How does a small binder hold on to a surface where acidic side chains sit right beside large aromatic rings? Carboxylates need water or a polar partner, while rings tend to favor burial. That is the problem posed by this site on a NinX family phage protein from Pantoea, and the binder facing it is a 114-residue nanobody.

Target sequence: MNKEGVMRNIAVKTDELTGAALDWAVADAIGLPKPKQVDGDGVWHRWYQPVLSNGEPWGSEECFHPSTDWSQCGPLINRFKVMVDHDFEDYSTPKEPCYAESNYYWAIGETELIAICRTIVKRHFGESVNVPAELVETA

Starting nanobody: DVQLQESGGGLVQAGGSLRLSCAASGSISKFRAMGWWRQAPGKEREFVARILNGGDILLADSVKGRFTISIDSAENTLALQMNRLKPEDTAVYYCFALKRREYWGQGTQVTVSS

In silico complex, binder last:
């Protein structure tokens, strides 16, 4: 991160995204507003407003992390018509048994959430996406 | 490393059939998915078909009812049966396999004359 708190982006392969970097890319894919500065904890976050089925706000804004939160990821399955599949025998991709597919794009992941999120990013941005560098460097 | 070798391409009249094969180094059962993409001159790559290691099949809308994808475990090959071929099916057909990353064959030319 530079001293001014200005976002510095790097290109990352979509199939390698995890954690906060993956969540950031999903936020871009679904059009959440980009922050102009880091939050009070010094970290770049994306925020969203949960809504009821009738469109009315439900509770407060939440930090967006669909790659680890089914309540945030679940609605994306229907929105993007995501198909999810598993390698129960762990024969082909033992560390990444989950597979997701949407609009002829696909990805694998350690969890269903990761596979779904990577697929959404790939269908929107392709094989590479720009994310804030500090979100990648914490691995 | 995975190596893929396509075969079975060629010239065929419209309405005809071709069967493409893709041989893989190593066991096909070790791949998460296998399938076919194609690219016509001057156009972007186009998805054709894929099969998952559990047997689930997806075909592009443009080839449904005409193309069939299958795995021959005994021969360790992926096959694409192409029936009722149209001039629009003319392209280089690429085999792909997915494990931790995608692997691609060199492609085989299919030309459909009217």
């Amino acid at each position: 991160m530079n001293k001014e708190g200005v976002m510095r982006n790097i290109a990352v392969k979509t199939d390698e995204l995890t954690g906060a970097a993956l969540d950031w890319a999903v936020a871009d894919a679904i059009g959440l507003p980009k922050p102009k500065q880091v939050d009070g904890d010094g970290v770049w976050h994306r925020w969203y407003q949960p809504v009821l089925s009738n469109g009315e706000p439900w509770g407060s804004e939440e930090c967006f992390h669909p790659s680890t939160d089914w309540s945030q990821c679940g609605p994306l399955i229907n929105r993007f018509k995501v198909m999810v599949d598993h390698d129960f025998e762990d024969y082909s991709t033992p560390k990444e048994p989950c597979y997701a597919e949407s609009n002829y794009y696909w990805a694998i992941g350690e969890t269903e959430l990761i596979a779904i999120c990577r697929t959404i990013v790939k269908r929107h941005f392709g094989e590479s996406v720009n994310v804030p560098a500090e979100l990648v460097e914490t691995a | 490393d995975v190596q893929l070798q396509e075969s079975g391409g060629g010239l065929v009249q419209a309405g005809g059939s071709l069967r493409l094969s893709c041989a893989a180094s190593g066991s096909i059962s070790k791949f998460r998915a296998m399938g076919w993409w194609r690219q016509a001159p001057g156009k972007e790559r186009e998805f054709v078909a894929r099969i998952l290691n559990g047997g689930d099949i997806l075909l592009a809308d443009s080839v449904k009812g005409r193309f069939t994808i299958s795995i021959d475990s005994a021969e360790n090959t992926l096959a694409l049966q192409m029936n009722r071929l149209k001039p629009e099916d003319t392209a280089v057909y690429y085999c792909f396999a997915l494990k931790r990353r995608e692997y691609w064959g060199q492609g085989t030319q299919v030309t459909v004359s009217s």

Numbering runs sequentially along each chain and follows no antibody scheme. All structures and outcomes here are computed predictions, and none has been confirmed by experiment. Each variant is made from the parent, the best design so far, and is compared with it.

What happens with R to Q at position 100? In the binder's CDR3 loop, R100 only grazes target T93, K95 and I108.

Prediction: The modelled interface improves, and this variant becomes the parent. Q100 still brushes target T93 and I108. Removing a positive charge near target K95 may relieve some repulsion.

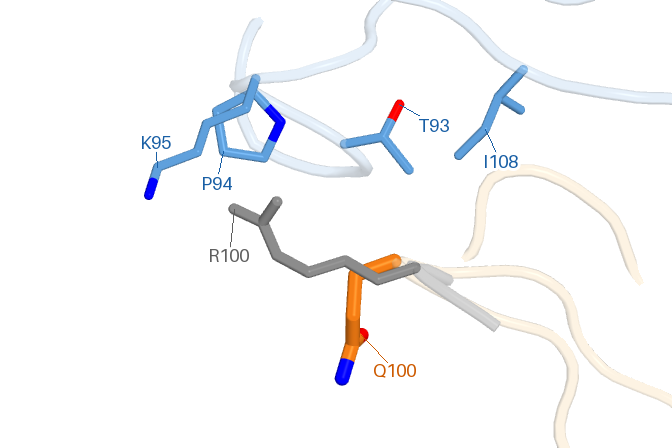
R to Q at position 100 beside target T93, K95 and I108, with the old side chain gray, the new one orange and target residues blue. Dashes in these pictures mark polar contacts in a single prediction; a bond that most other predictions lack is treated as absent in the text.

What about S to T at position 29 with K to R at position 99? Binder S29 lightly touches target Y91 and S92, and binder K99 skims target S92, T93 and I108.

Prediction: The modelled interface is essentially unchanged, so the parent stays. T29 makes no lasting contact, and R99 rests against target S92, apparently adding little.

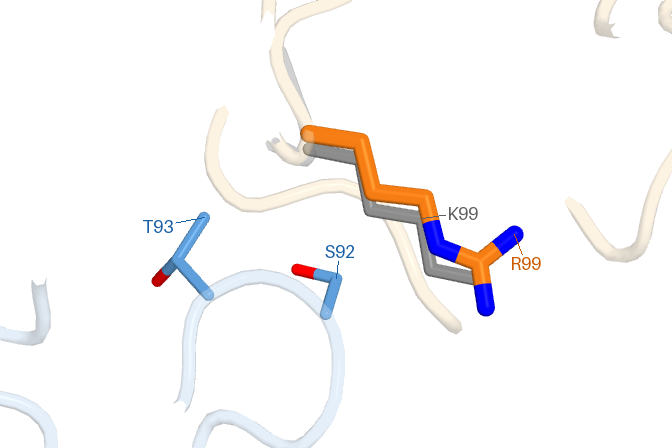
K to R at position 99, near target S92 and T93.

How does S to L at position 29 fare alongside R to K at position 50? Binder S29 is peripheral, while R50, in CDR2, forms a salt bridge with target E101.

Prediction: The modelled interface deteriorates sharply, and the binder has no reliable placement. Lysine keeps the charge but may lack the reach and hydrogen-bonding geometry of arginine, though L29 could share the blame.

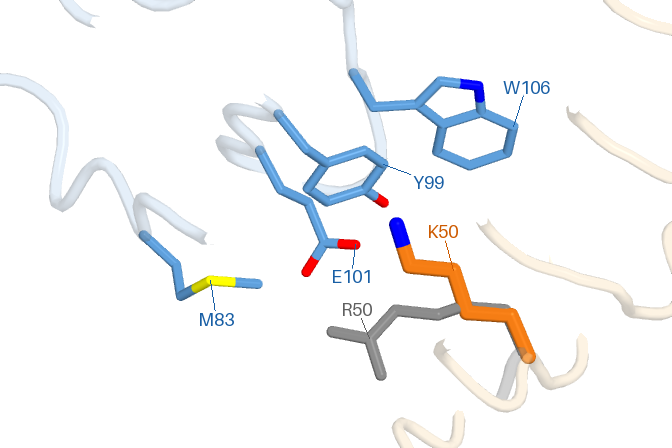
R to K at position 50, overlaid on the parent's pose, with target Y99, E101 and W106.

What if R to L at position 32 accompanies R to N at position 50? In CDR1, R32 forms a salt bridge with target D85, hydrogen bonds to its backbone, and lies against target D87 and Y99. Binder R50 pairs with target E101.

Prediction: The modelled interface deteriorates severely, leaving no dependable pose. Losing two positive partners for the target's acids is a likely cause.

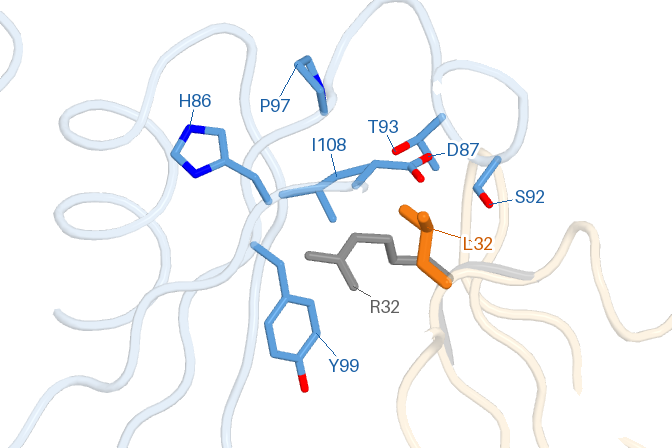
R to L at position 32, overlaid on the parent's pose, with target D87, Y99 and I108.

What does R to Y at position 32 do alone? It puts a ring in place of the arginine that meets target D85, D87 and Y99.

Prediction: The modelled interface deteriorates, and the binder's position becomes uncertain. Tyrosine cannot form the salt bridge, and its rigid ring may fit poorly here.

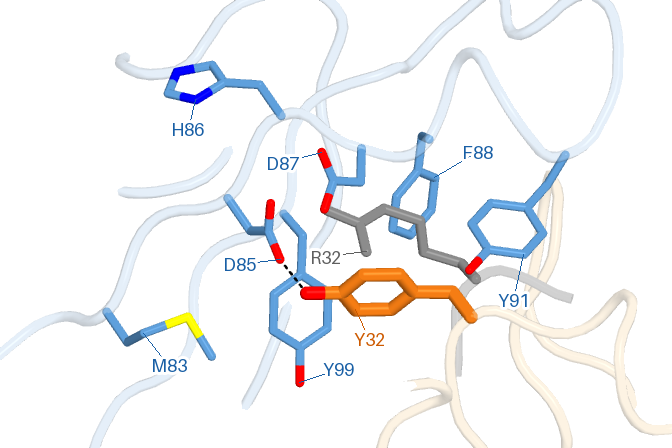
R to Y at position 32, among target D85, D87 and Y99.

How about R to Q at position 32 with L to S at position 58? Binder R32 pairs with target D85, and L58, in CDR2, leans on target Y104.

Prediction: The modelled interface deteriorates greatly, with no trustworthy arrangement of the chains. The variant probably pays for giving up both a charge pair and nonpolar cover for a ring.

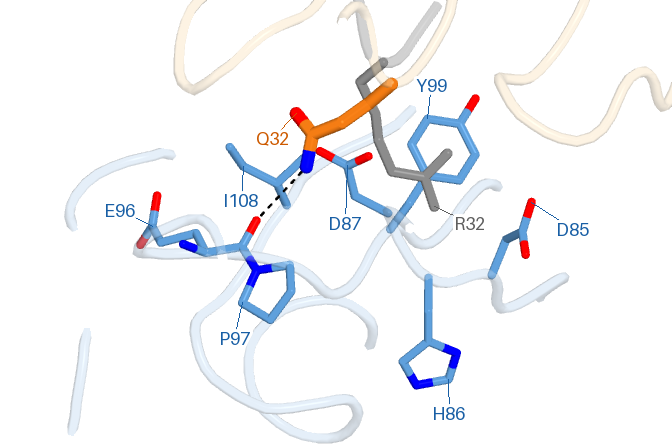
R to Q at position 32, near target D85, D87 and Y99.

And R to Q at position 32 with L to R at position 52? Binder R32 and L52 both contact target D85 and Y99, so the positive charge moves to a neighboring spot.

Prediction: The modelled interface deteriorates, and no convincing pose emerges. An arginine at 52 does not appear to stand in for the one at 32.

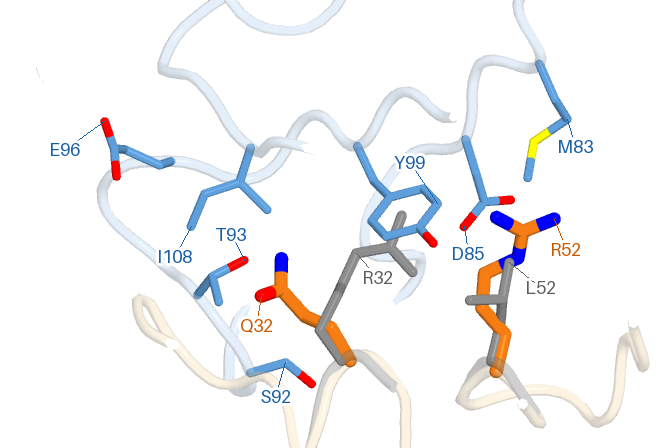
R to Q at position 32 and L to R at position 52, overlaid on the parent's pose, with target M83, D85 and Y99.

What follows from R to T at position 32 with F to V at position 96? Binder R32 bridges to target D85, while F96, in CDR3, sits against target W106.

Prediction: The modelled interface improves, and both swaps carry forward. T32 lies against target Y99 and I108, and V96 keeps contact with target W106. That tryptophan now meets binder A33 and R50 in place of W37 and F47, while binder W37 picks up target Y104. The smaller valine may let the rings settle differently, outweighing the lost salt bridge, but this variant cannot separate the two swaps.

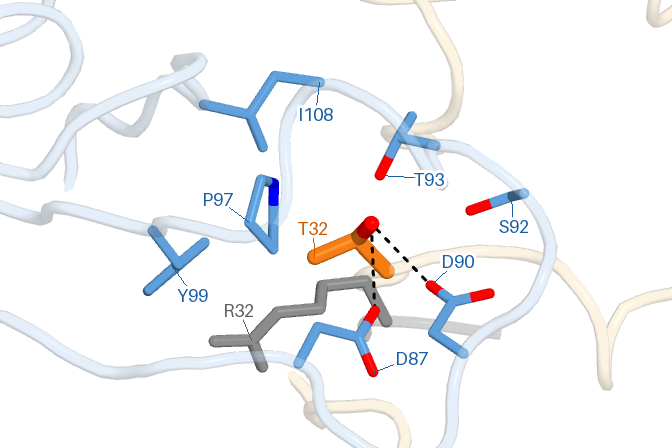
R to T at position 32, with target D87, Y99 and I108.

What comes of L to I at position 52 plus K to R at position 99? Binder L52 now rests on target Y99, and binder K99 grazes target S92, T93 and I108.

Prediction: The modelled interface holds about level, and the parent is kept. Both new residues keep the same partners, as might be expected of such conservative swaps.

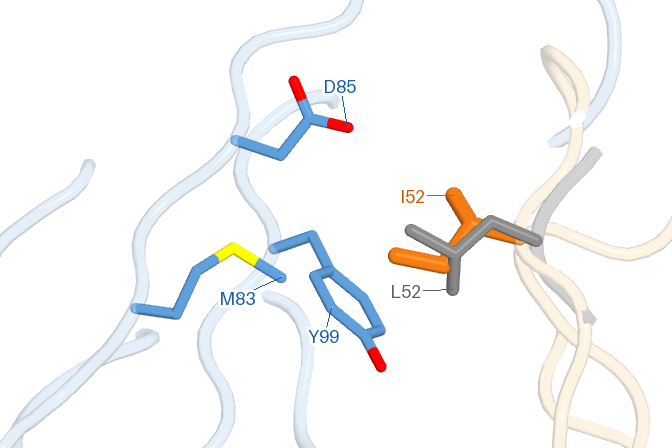
L to I at position 52, beside target M83, D85 and Y99.

What about L to W at position 52 with E to D at position 102? Binder L52 touches target Y99. In CDR3, E102 forms a salt bridge with target K122, a hydrogen bond with target W106 and a backbone hydrogen bond with target D15, while sitting near the like charges of target D15 and E127.

Prediction: The modelled interface deteriorates. D102 retains all those interactions, and W52 touches target D85 as well as Y99, so the contacts do not explain the decline.

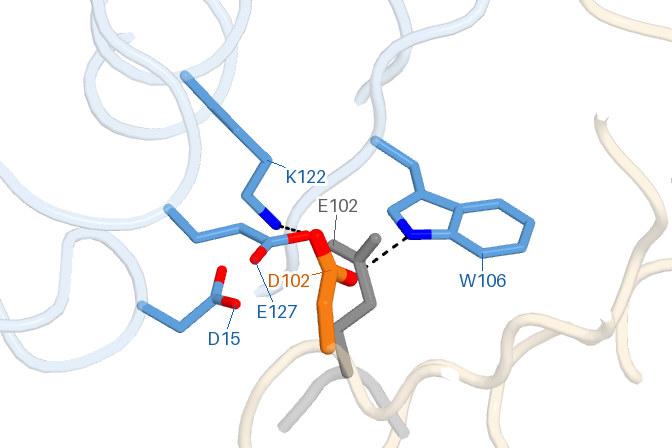
E to D at position 102, among target D15, W106, K122 and E127.

What does G to Q at position 35 do? This CDR1 glycine makes only glancing contact with target W106.

Prediction: The modelled interface deteriorates steeply, and the binder cannot be placed with confidence. Having no side chain, glycine may leave space that the target's tryptophan needs.

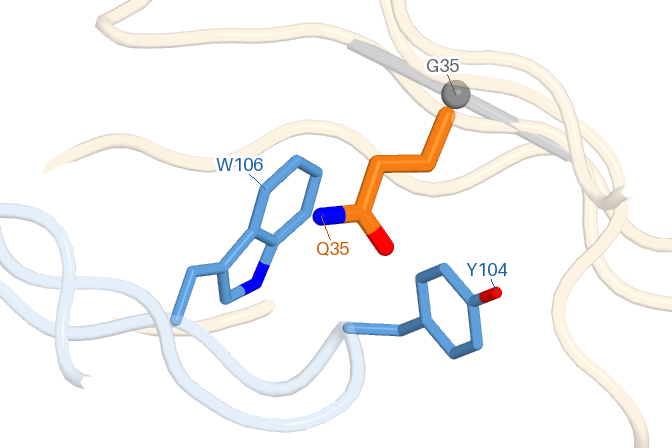
G to Q at position 35, overlaid on the parent's pose, with target Y104 and W106.

What happens with V to F at position 96? Binder V96 contacts target W106, and this swap restores the starting residue while keeping binder T32.

Prediction: The modelled interface deteriorates. F96 still meets target W106, but the pose shifts. That ring returns to binder W37 and F47 and leaves A33, while binder W37 loses target Y104 and Y105. A new hydrogen bond from binder Q100 to the backbone of target E96 evidently does not compensate. This isolates valine as the better residue here, probably because it gives the tryptophan room.

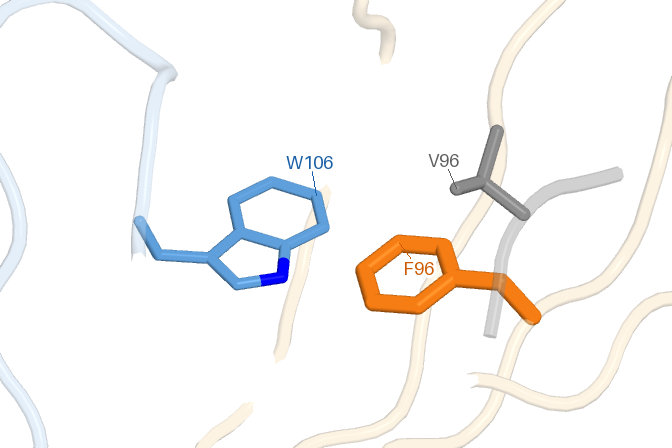
V to F at position 96, next to target W106.

How does M to W at position 34 fare? Binder M34, in CDR1, just brushes target W106.

Prediction: The modelled interface is neither clearly better nor worse, so M34 stays. W34 also hardly touches target W106. Binder A33 and E102 gain packing against the target, while binder E102 and W104 lose hydrogen bonds to target D15 and E127, changes that may cancel.

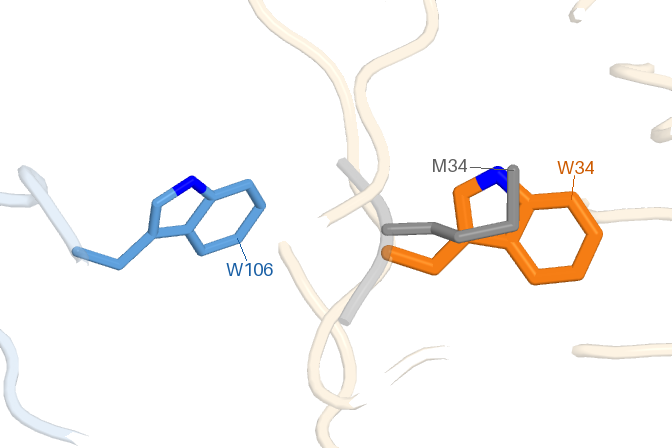
M to W at position 34, near target W106.

What if K to R at position 30 joins A to Y at position 33? Binder K30 skims target Y91 and S92, and binder A33 lies against target W106.

Prediction: The modelled interface deteriorates heavily, with no reliable pose. Crowding of the tryptophan by Y33 seems the likelier cause, although neither swap is tested alone.

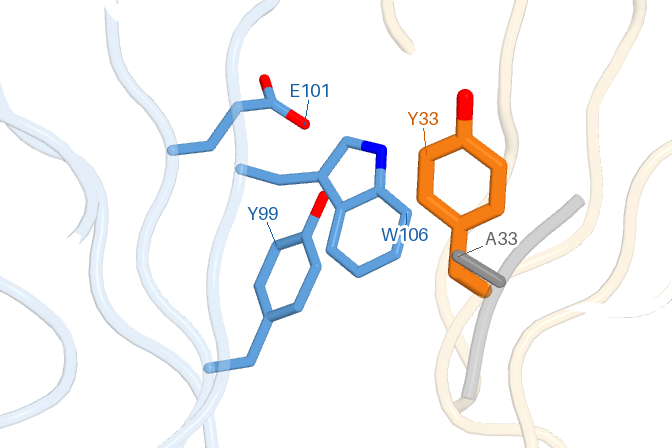
A to Y at position 33, with target Y99, E101 and W106.

How about T to R at position 32 with N to K at position 53? Binder T32 contacts target Y99 and I108, while N53, in CDR2, scarcely reaches target D87 and E89.

Prediction: The modelled interface improves, making this variant the parent. R32 regains its salt bridge with target D85 and lies along target D87, Y99 and I108. K53 rests against target D87 and forms a salt bridge with it. Matching neighboring acids with positive charges plausibly explains the gain, which belongs to the pair.

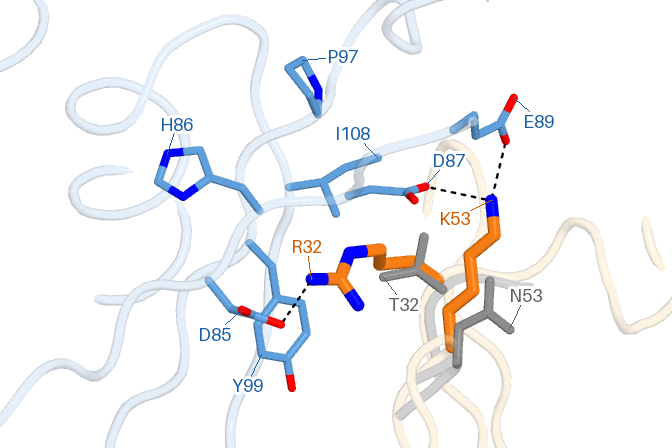
T to R at position 32 and N to K at position 53, with target D85, D87, E89 and Y99.

What comes of G to D at position 35? An acid replaces the glycine that sits at the edge of target W106.

Prediction: The modelled interface deteriorates drastically, and the pose is unresolved. Aspartate probably crowds the ring, and its charge would be costly to bury.

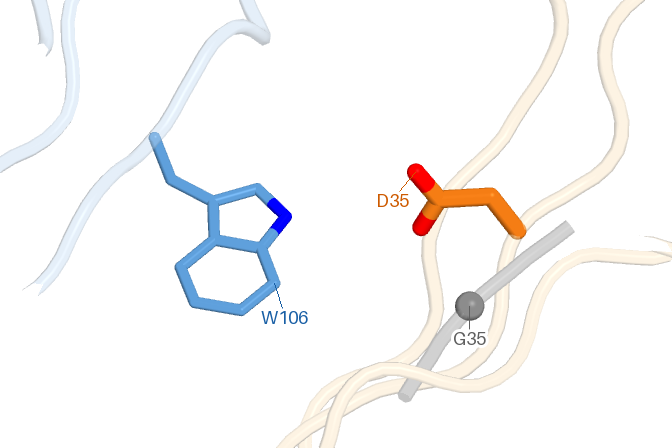
G to D at position 35, beside target W106.

What about R to Y at position 32 with G to S at position 35? Binder R32 engages target D85, D87, Y99 and I108, and binder G35 grazes target W106.

Prediction: The modelled interface deteriorates sharply, without a credible placement. Tyrosine alone costs less in an earlier parent, which suggests that even serine may be too large at 35.

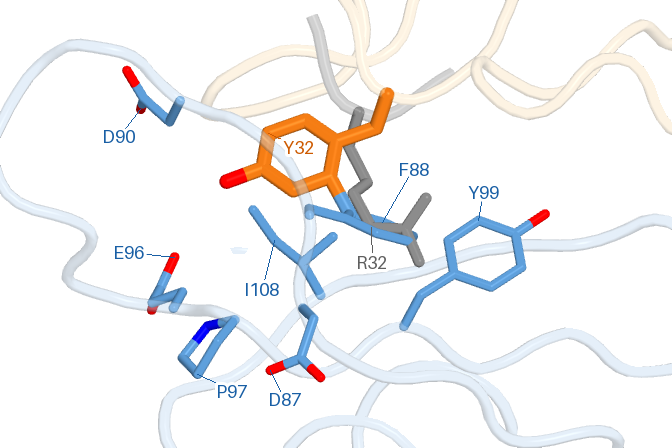
R to Y at position 32, near target D87, Y99 and I108.

What does R to P at position 50 do together with K to R at position 53? Binder R50 pairs with target E101 and leans on target W106, while binder K53 pairs with target D87.

Prediction: The modelled interface deteriorates severely, leaving the binder's position in doubt. Proline is the stronger suspect, since it removes a charge and can distort a strand, whereas R53 stays positive.

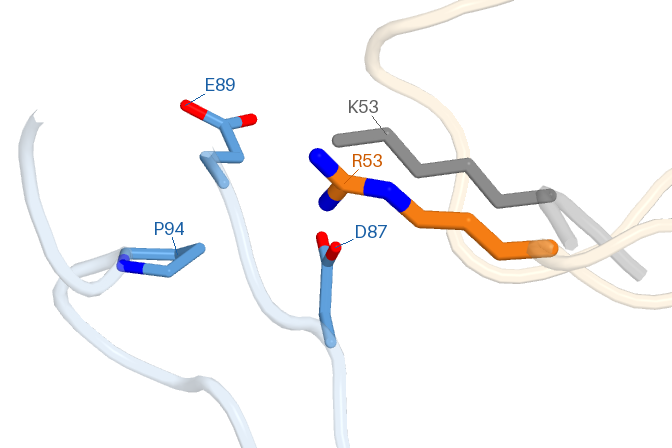
K to R at position 53, overlaid on the parent's pose, with target D87, E89 and P94.

The best design differs from the start by N to K at position 53, F to V at position 96 and R to Q at position 100. Its modelled interface improves greatly on the original, although the prediction is only moderately confident.

Final nanobody: DVQLQESGGGLVQAGGSLRLSCAASGSISKFRAMGWWRQAPGKEREFVARILKGGDILLADSVKGRFTISIDSAENTLALQMNRLKPEDTAVYYCVALKQREYWGQGTQVTVSS

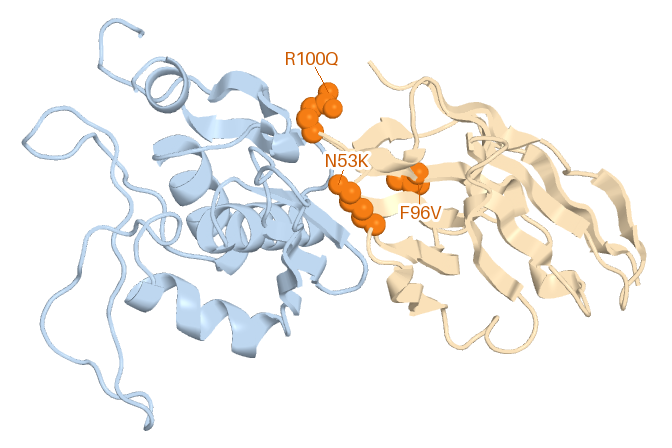
The whole final complex, with the target pale blue, the binder pale orange and side chains that differ from the start as orange spheres.

For the target's acids, the predictions favor long, positive side chains: binder R32 against target D85, binder K53 against target D87, and binder R50 against target E101. Every variant that replaces R50 fares far worse, though each carries a second swap. Position 32 is more negotiable, since threonine serves there alongside V96. Binder R45 adds a salt bridge to target E127, and binder E102 one to target K122, while neutral glutamine is preferred to arginine at 100.

For the target's rings, the predictions favor nonpolar contact with room to settle. Small binder residues A33, G35 and V96 accommodate target W106. Binder L52 and L98 cover target Y99, and binder W37, F47 and L58 cover target Y104, although several of these are never varied. The changes to avoid are a side chain at 35, phenylalanine at 96, tyrosine at 32 and, more tentatively, bulk at 33 or the loss of arginine at 50.